# An antibody Fv against catfish CRADD

The starting design is an antibody Fv directed at death domain-containing protein CRADD, isoform X3, from Ictalurus punctatus.

Target: MEPKHRDLLRAQRLHLCEQLVVDETIVQYLYQEDILTEGQVEEIQSQKSNKNKTLLLLSILPNRGPNAFNVFVQSLEQDFPWIKEKLLLLADEDEQDGGRGTELSNTTGEQNSPSACFEATGVSFGDSV

Starting design: VH: QVQLVQSGAEVKKPGASVKVSCKASGYSFLRSFIHWVRQAPGQGLEYMGWILPKNGFTNYAQKFQGRVTMTRDTSISTVYMEVRRLRSDDTAVYYCATVYNSTQVWGQGTLVTVSS VL: DIVMTQSPSSLSASVGDRVTITCRASQNEKAYIHWYQHEPGKAPKLLIYANDYLAGGVTSRFSGSGSGTDFTLTISTLQPEDFATYYCLQQSSNLRTFGGGTKVDIK

The predicted pose of the binder on its target:
């Protein structure tokens, strides 16, 4: 994964923990496109909570090659188009601004606490179904 | 432009199987999930599952696991949904659906009637 | 499976009324609620996705709200074309489940 995309996912970590539901459509799309291995799919599926699935996915993706970010964004089109759109917009801003990562994160504060993902609430299925 | 066209209505006897087709056009068939939803007369909507056409991977709702099989033919951009060992409570309108450019596209529905 | 309790199961209302429909999840887990309008003989129509995002081409008199286990669809000013059955759909990491539906009838 390119450094600018690693920085972006790091900056968006709290937001993604609050917004993303890691369902099988994401996981199996990433597997189909060779971003996740079978073992990584099983590891994500074994997590007991969506928060832990999200954190684990975000820890794996940076190490999955140059296409990992773009394929992750593609996996969001079906169910999470507003998240896809935000990530693409922020990726373009980082290119224009020369990649000033951490100050461009939304102001969820300095997150040490996974509890920001806890209760934070379901928002949205994408446009599918 | 983008559309899903389903096969026509079917009448089946209990114990038989039905295979409904859903032909896609106007978008990237291989990378879009196709979902299946049904509605029995006088009942609510039921989610059945999905297929990812490129690799044929499927996910079924628990109620349908073991009786429903989804397949595809990528050469004609078509998915199939088969319900085996039909019962009278499988009488329903069956819909396929997908997402294209953040917009849902639904098939027209296929009525399957199971009667003796 | 997670049970989605949708209420009321039916209601009668007049054109111009404000209508509120609720869905409650049996568990407080991360999920999204989507709202559909369904008329007999037609495919379901997405109204609200992601609890509160308005779907493309849908009138702004529809709105969604809620968090945790309690979610609401509101029709601010009921119109003649809004007499239909409404469904919530819960999407979690493992499950997609429709609520039981709410039929909105003319009073």

Heavy and light chain residues carry the prefixes H: and L:, target residues have none, and numbering is sequential along each chain. Every structure and outcome here comes from a prediction model, with no binding measured.

The heavy chain's CDR-H1 and CDR-H2 lie along the target helix spanning E24 to E33. The light chain covers F80 and W82, while L:R96 forms salt bridges with the loop residues D23 and D79. Each candidate is compared with the reference, the best design so far.

## 1. H:F33->H

The edit H:F33->H is predicted to improve binding. In CDR-H1, phenylalanine rests against T25, Y29 and Q78. Histidine keeps that packing and adds a hydrogen bond to the T25 backbone, so a compact, polar ring appears to suit the site. The pose shifts, letting H:S32 bond to Q78 and the H:L30 backbone to Q32. This candidate becomes the reference.

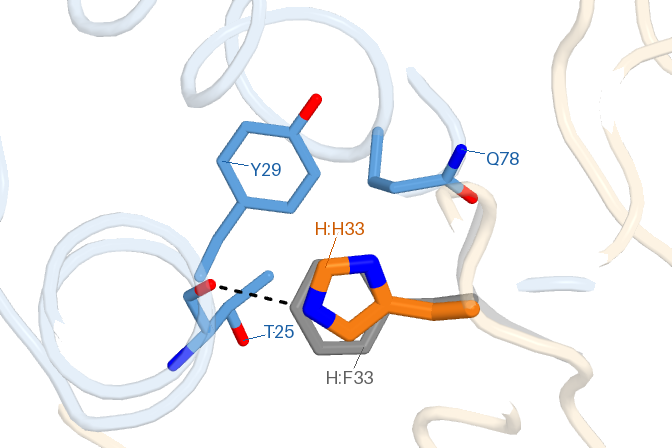
H:F33->H beside T25, Y29 and Q78, with the old binder overlaid on the new pose, the old side chain gray, the new one orange and target residues blue. Each close-up shows one of several predicted models, with close polar atoms joined by dashes; the text counts only contacts that most of the models share.

## 2. L:N94->L + L:R96->Y

Together, L:N94->L + L:R96->Y are predicted to impair binding severely. In the reference, these CDR-L3 residues face an acidic patch: L:N94 hydrogen-bonds to D23 and the E24 backbone, and L:R96 pairs with D23 and D79. The candidate cannot be placed reliably on the target. Removing polarity and positive charge here is a plausible cause, and the edits are dropped.

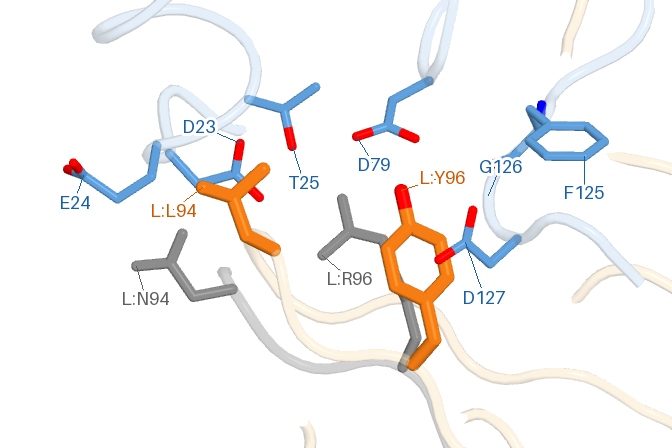
L:N94->L + L:R96->Y near D23, E24, T25 and D79, with the variant overlaid on the earlier pose.

## 3. H:N101->K + L:D52->T

The pair H:N101->K + L:D52->T is predicted to impair binding sharply and is discarded. H:101, in CDR-H3, keeps its backbone bond to E77, and neither residue at L:52, in CDR-L2, has a lasting target contact. Elsewhere, H:H35 loses Q78 and L:N94 loses D23, but the edited residues' own contacts do not explain the decline.

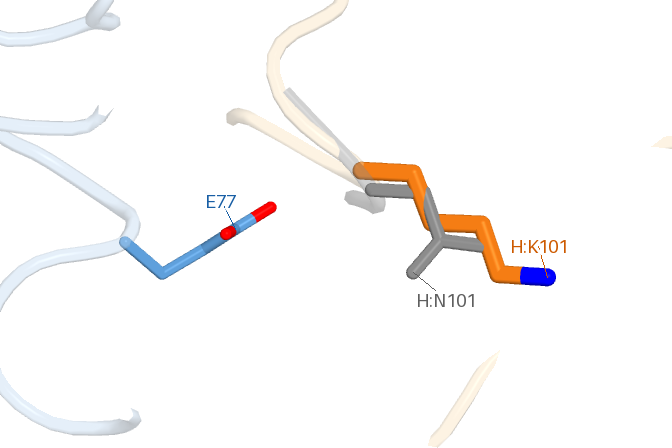
H:N101->K beside E77.

## 4. H:R31->A + H:Y100->R + L:Y53->M

With H:R31->A + H:Y100->R + L:Y53->M, the model predicts greatly impaired binding. Alanine at H:31 gives up the E33 salt bridge and most contact with Y29. The new arginine pairs with E77 and the methionine reaches W82, but the pose moves and H:H33 loses its T25 hydrogen bond. These gains apparently cannot offset a loosened hold on the helix. The reference stands.

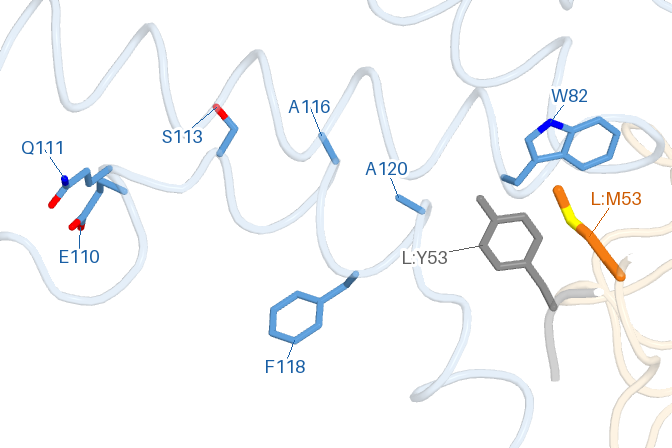
L:Y53->M with W82, A116 and F118.

## 5. L:A50->Q + L:N94->K

Combining L:A50->Q + L:N94->K is predicted to impair binding heavily. Glutamine adds a hydrogen bond to W82, where alanine only packs, although L:Y32 loses contact with that ring. Lysine makes no persistent contact in place of asparagine's bonds to D23 and E24. A positive charge near acids evidently does not guarantee a salt bridge. Neither edit is kept.

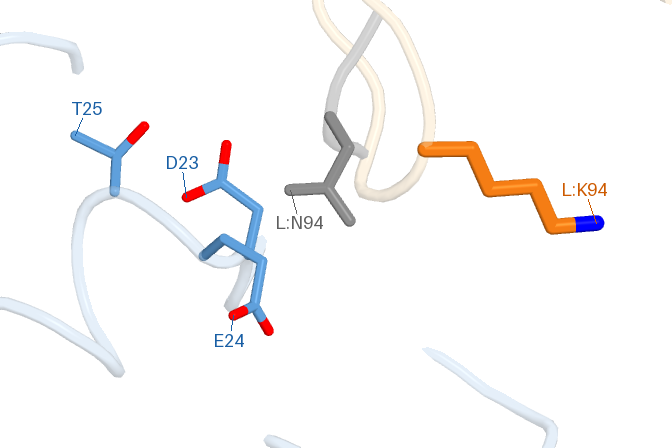
L:N94->K near D23, E24 and T25.

## 6. H:N55->S + H:N59->H + L:N94->F

The combination H:N55->S + H:N59->H + L:N94->F is predicted to impair binding and is set aside. In CDR-H2, serine preserves the Q32 contacts and adds a hydrogen bond, while H:59 only grazes E24 either way. Phenylalanine at L:94 abandons D23 and E24 and merely brushes K53. That loss is the likeliest cause, though the edit is not tested alone.

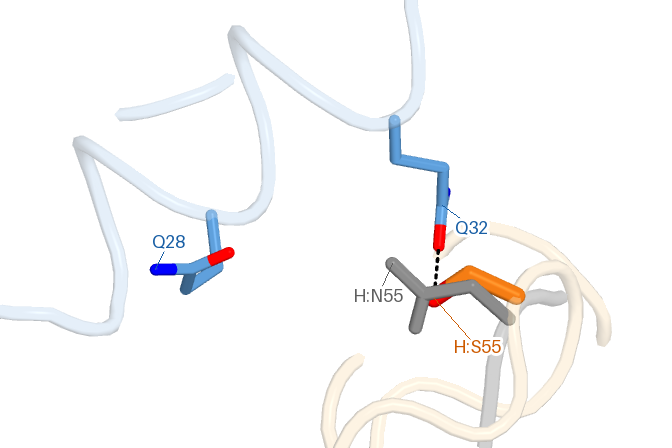
H:N55->S with Q28 and Q32.

## 7. H:Y100->E + L:Y49->K

A large impairment of binding is predicted for H:Y100->E + L:Y49->K. H:100 remains only marginally in touch with E77, now with a like charge. At framework position L:49, lysine trades tyrosine's packing on W82 for a D79 salt bridge and a bond to the Q78 backbone. The pose shifts, and L:Q91 loses its bond to the D79 backbone. Lost aromatic packing or charge repulsion could be responsible, and the reference is unchanged.

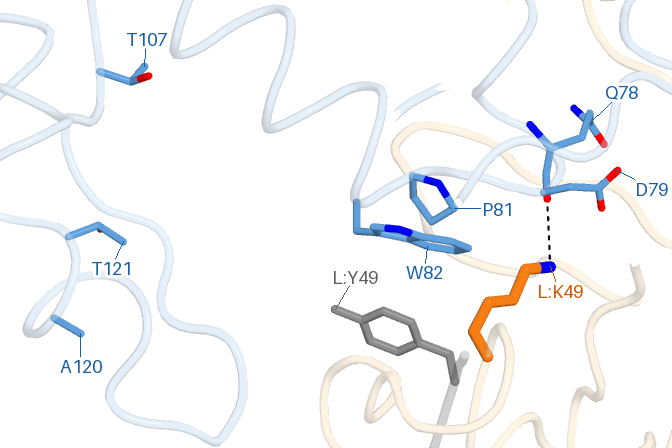
L:Y49->K near Q78, D79, P81 and W82.

## 8. H:F57->Y + H:Y100->V

The edits H:F57->Y + H:Y100->V are predicted to improve binding. At H:57, in CDR-H2, tyrosine retains the ring's packing on Q28, and its hydroxyl offers a hydrogen bond to E24. Valine, like the tyrosine it replaces, hardly meets E77. As the pose adjusts, H:W50 also settles against Q28. The E24 bond is an attractive explanation, but the edits cannot be separated. Both enter the reference.

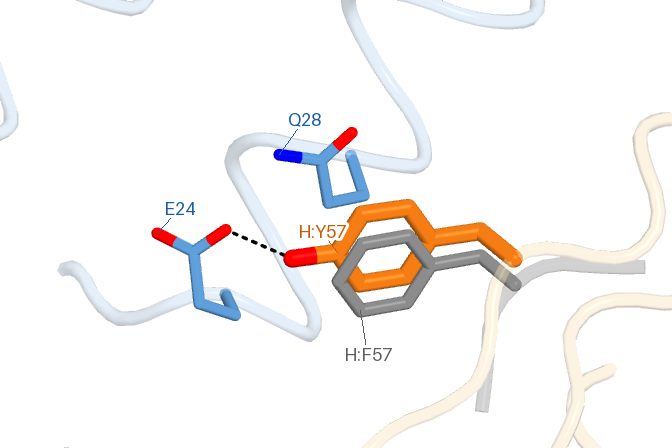
H:F57->Y with E24 and Q28.

## 9. H:T103->S

The edit H:T103->S is predicted to leave binding about the same. Removing a methyl group in CDR-H3 ends the packing on V129, and H:Q104 loses contacts with S124 and F125. This suggests that the target's C-terminal tail contributes little here. The reference keeps threonine.

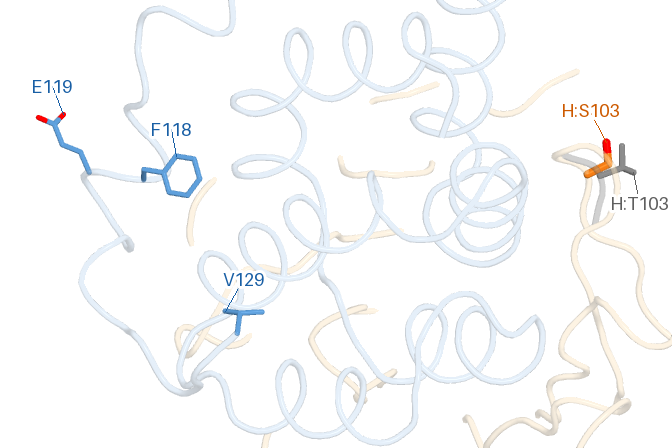
H:T103->S near F118, E119 and V129.

## 10. H:R31->K + H:K54->G + L:R96->K

Taken together, H:R31->K + H:K54->G + L:R96->K are predicted to improve binding. Lysine at H:31 preserves the Y29 packing and E33 salt bridge. Glycine at H:54 gives up its predecessor's link to E33 and bonds to Q32 through the backbone. Lysine at L:96 holds D79 but releases D23. Glycine may let CDR-H2 fit the helix better, although the contacts do not clearly explain the gain. All three edits carry forward.

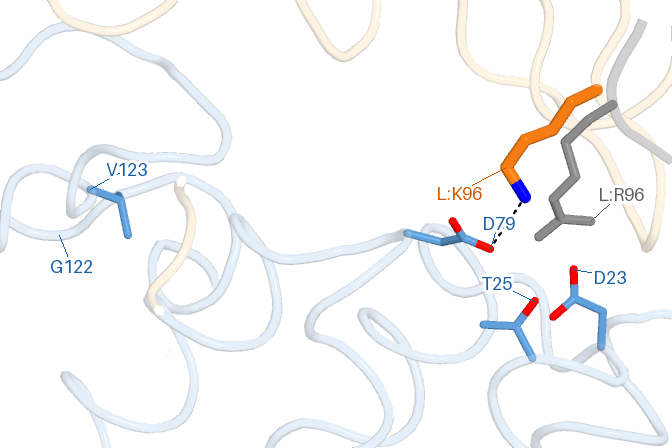
L:R96->K near D23, T25 and D79.

## 11. H:S102->T

Predicted binding is essentially unchanged by H:S102->T. This CDR-H3 position keeps its backbone bond to E77, while serine's hydrogen bonds to K84 and E85 give way to packing on P81. The exchange appears roughly even, and serine stays.

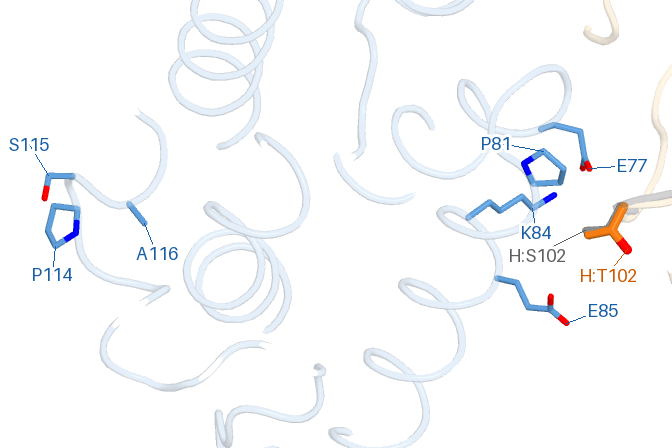
H:S102->T with E77, P81, K84 and E85.

## 12. H:H33->Y + L:Y53->N

The pair H:H33->Y + L:Y53->N is predicted to impair binding. Tyrosine keeps histidine's contacts and adds a bond to the Y29 backbone, while L:53 stays clear of the target in both forms. However, the pose shifts, breaking the hydrogen bonds from H:W50 to T25 and H:Y57 to E24. The larger ring may displace its neighbours. Neither edit is retained.

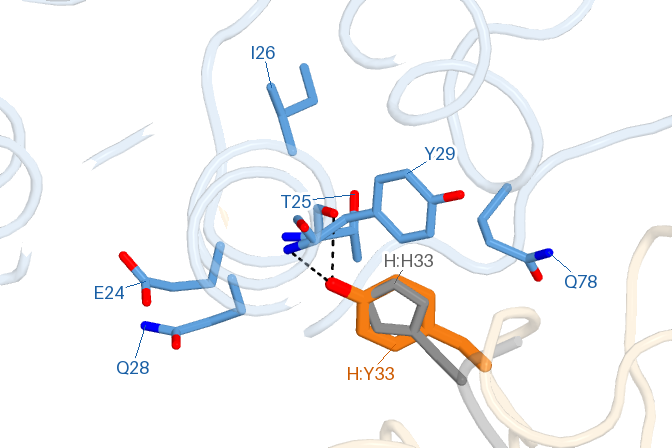
H:H33->Y among T25, Y29 and Q78.

## 13. H:N55->S + H:S102->G

For H:N55->S + H:S102->G, the prediction is little change in binding. Serine holds Q32 much as asparagine does. Glycine loses the bonds to K84 and E85 but keeps the backbone bond to E77, suggesting that the H:102 side chain is dispensable. The reference remains.

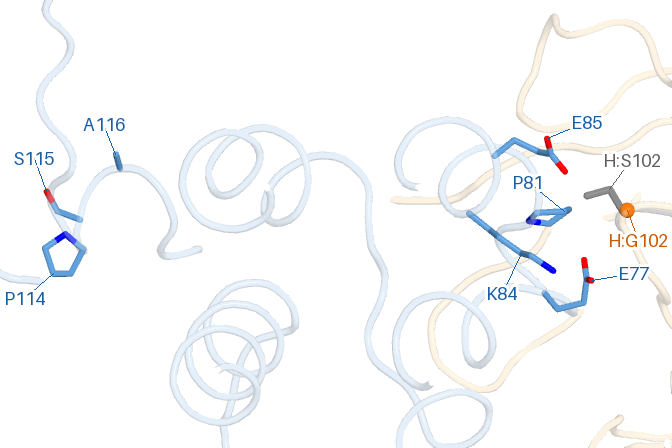
H:S102->G near E77, P81, K84 and E85.

## 14. H:L52->T + H:N55->H

Making H:L52->T + H:N55->H is predicted to impair binding. Leucine lies across Q28, Y29 and Q32, whereas the smaller threonine only hydrogen-bonds to Q32. Histidine adds contacts with Q28 and Y31, yet H:W50 loses its T25 bond and Q28 packing. Extra polar contacts seem a poor substitute for nonpolar cover of this helix face. The candidate is dropped.

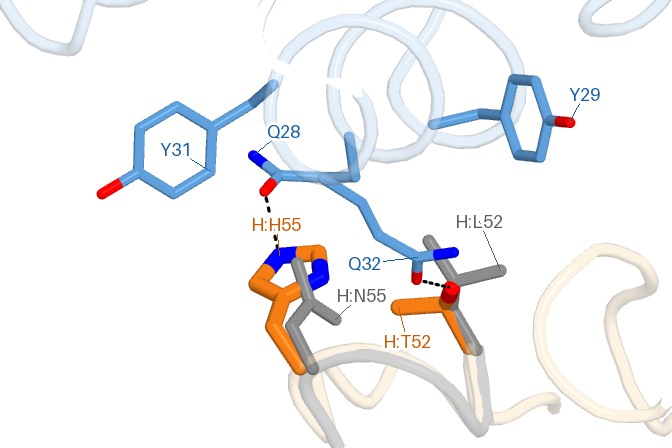
H:L52->T + H:N55->H along Q28, Y29, Y31 and Q32.

## 15. H:N55->S + L:Y53->K

The edits H:N55->S + L:Y53->K are predicted to leave binding much as it is. Serine again maintains the Q32 contacts. Lysine reaches W82, which the tyrosine does not steadily touch, with no evident benefit. The reference is kept.

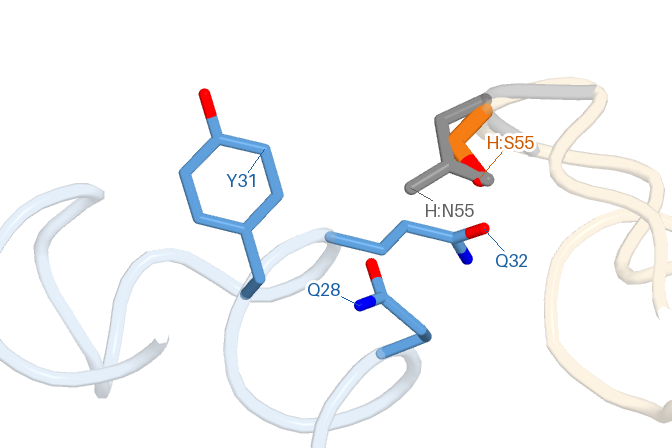
H:N55->S beside Q28, Y31 and Q32.

## What the target wants

The best design is candidate 10, carrying H:R31->K + H:F33->H + H:K54->G + H:F57->Y + H:Y100->V + L:R96->K. It has a confidently modelled interface and is predicted to bind far better than the start.

Final design: VH: QVQLVQSGAEVKKPGASVKVSCKASGYSFLKSHIHWVRQAPGQGLEYMGWILPGNGYTNYAQKFQGRVTMTRDTSISTVYMEVRRLRSDDTAVYYCATVVNSTQVWGQGTLVTVSS VL: DIVMTQSPSSLSASVGDRVTITCRASQNEKAYIHWYQHEPGKAPKLLIYANDYLAGGVTSRFSGSGSGTDFTLTISTLQPEDFATYYCLQQSSNLKTFGGGTKVDIK

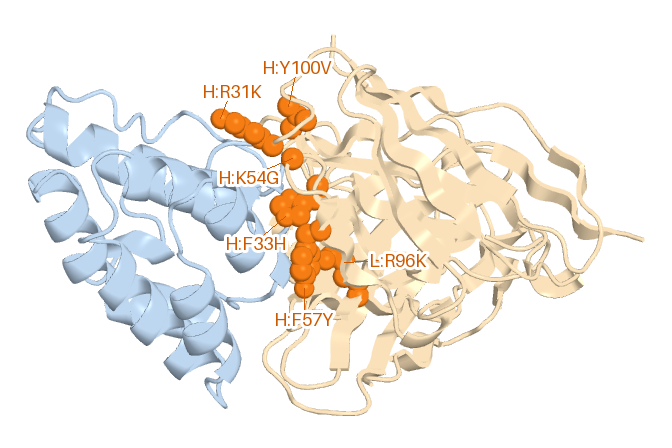
The whole final complex, with the target pale blue, the binder pale orange and side chains that differ from the start as orange spheres.

Along the E24 to E33 helix, the predictions favor packing combined with well-placed polar groups. Histidine at H:33, against T25, Y29 and Q78, is the only improvement shown by a single edit. The other preferences are inferred from combinations: a long cation at H:31 for E33, leucine at H:52 beside H:W50, glycine at H:54 near Q32, and tyrosine at H:57 for E24.

On the light chain, they favor asparagine at L:94 against D23 and E24, a positive charge at L:96 for D79, and tyrosine at L:49 with alanine at L:50 against W82. H:55 appears to accept serine, H:102 various small residues, and H:103 serine or threonine.

The predictions argue against replacing L:N94 with a hydrophobic or long charged residue, shortening H:31 or H:52, and putting tyrosine at H:33. They also discourage adding a salt bridge or hydrogen bond at the expense of established contacts nearby.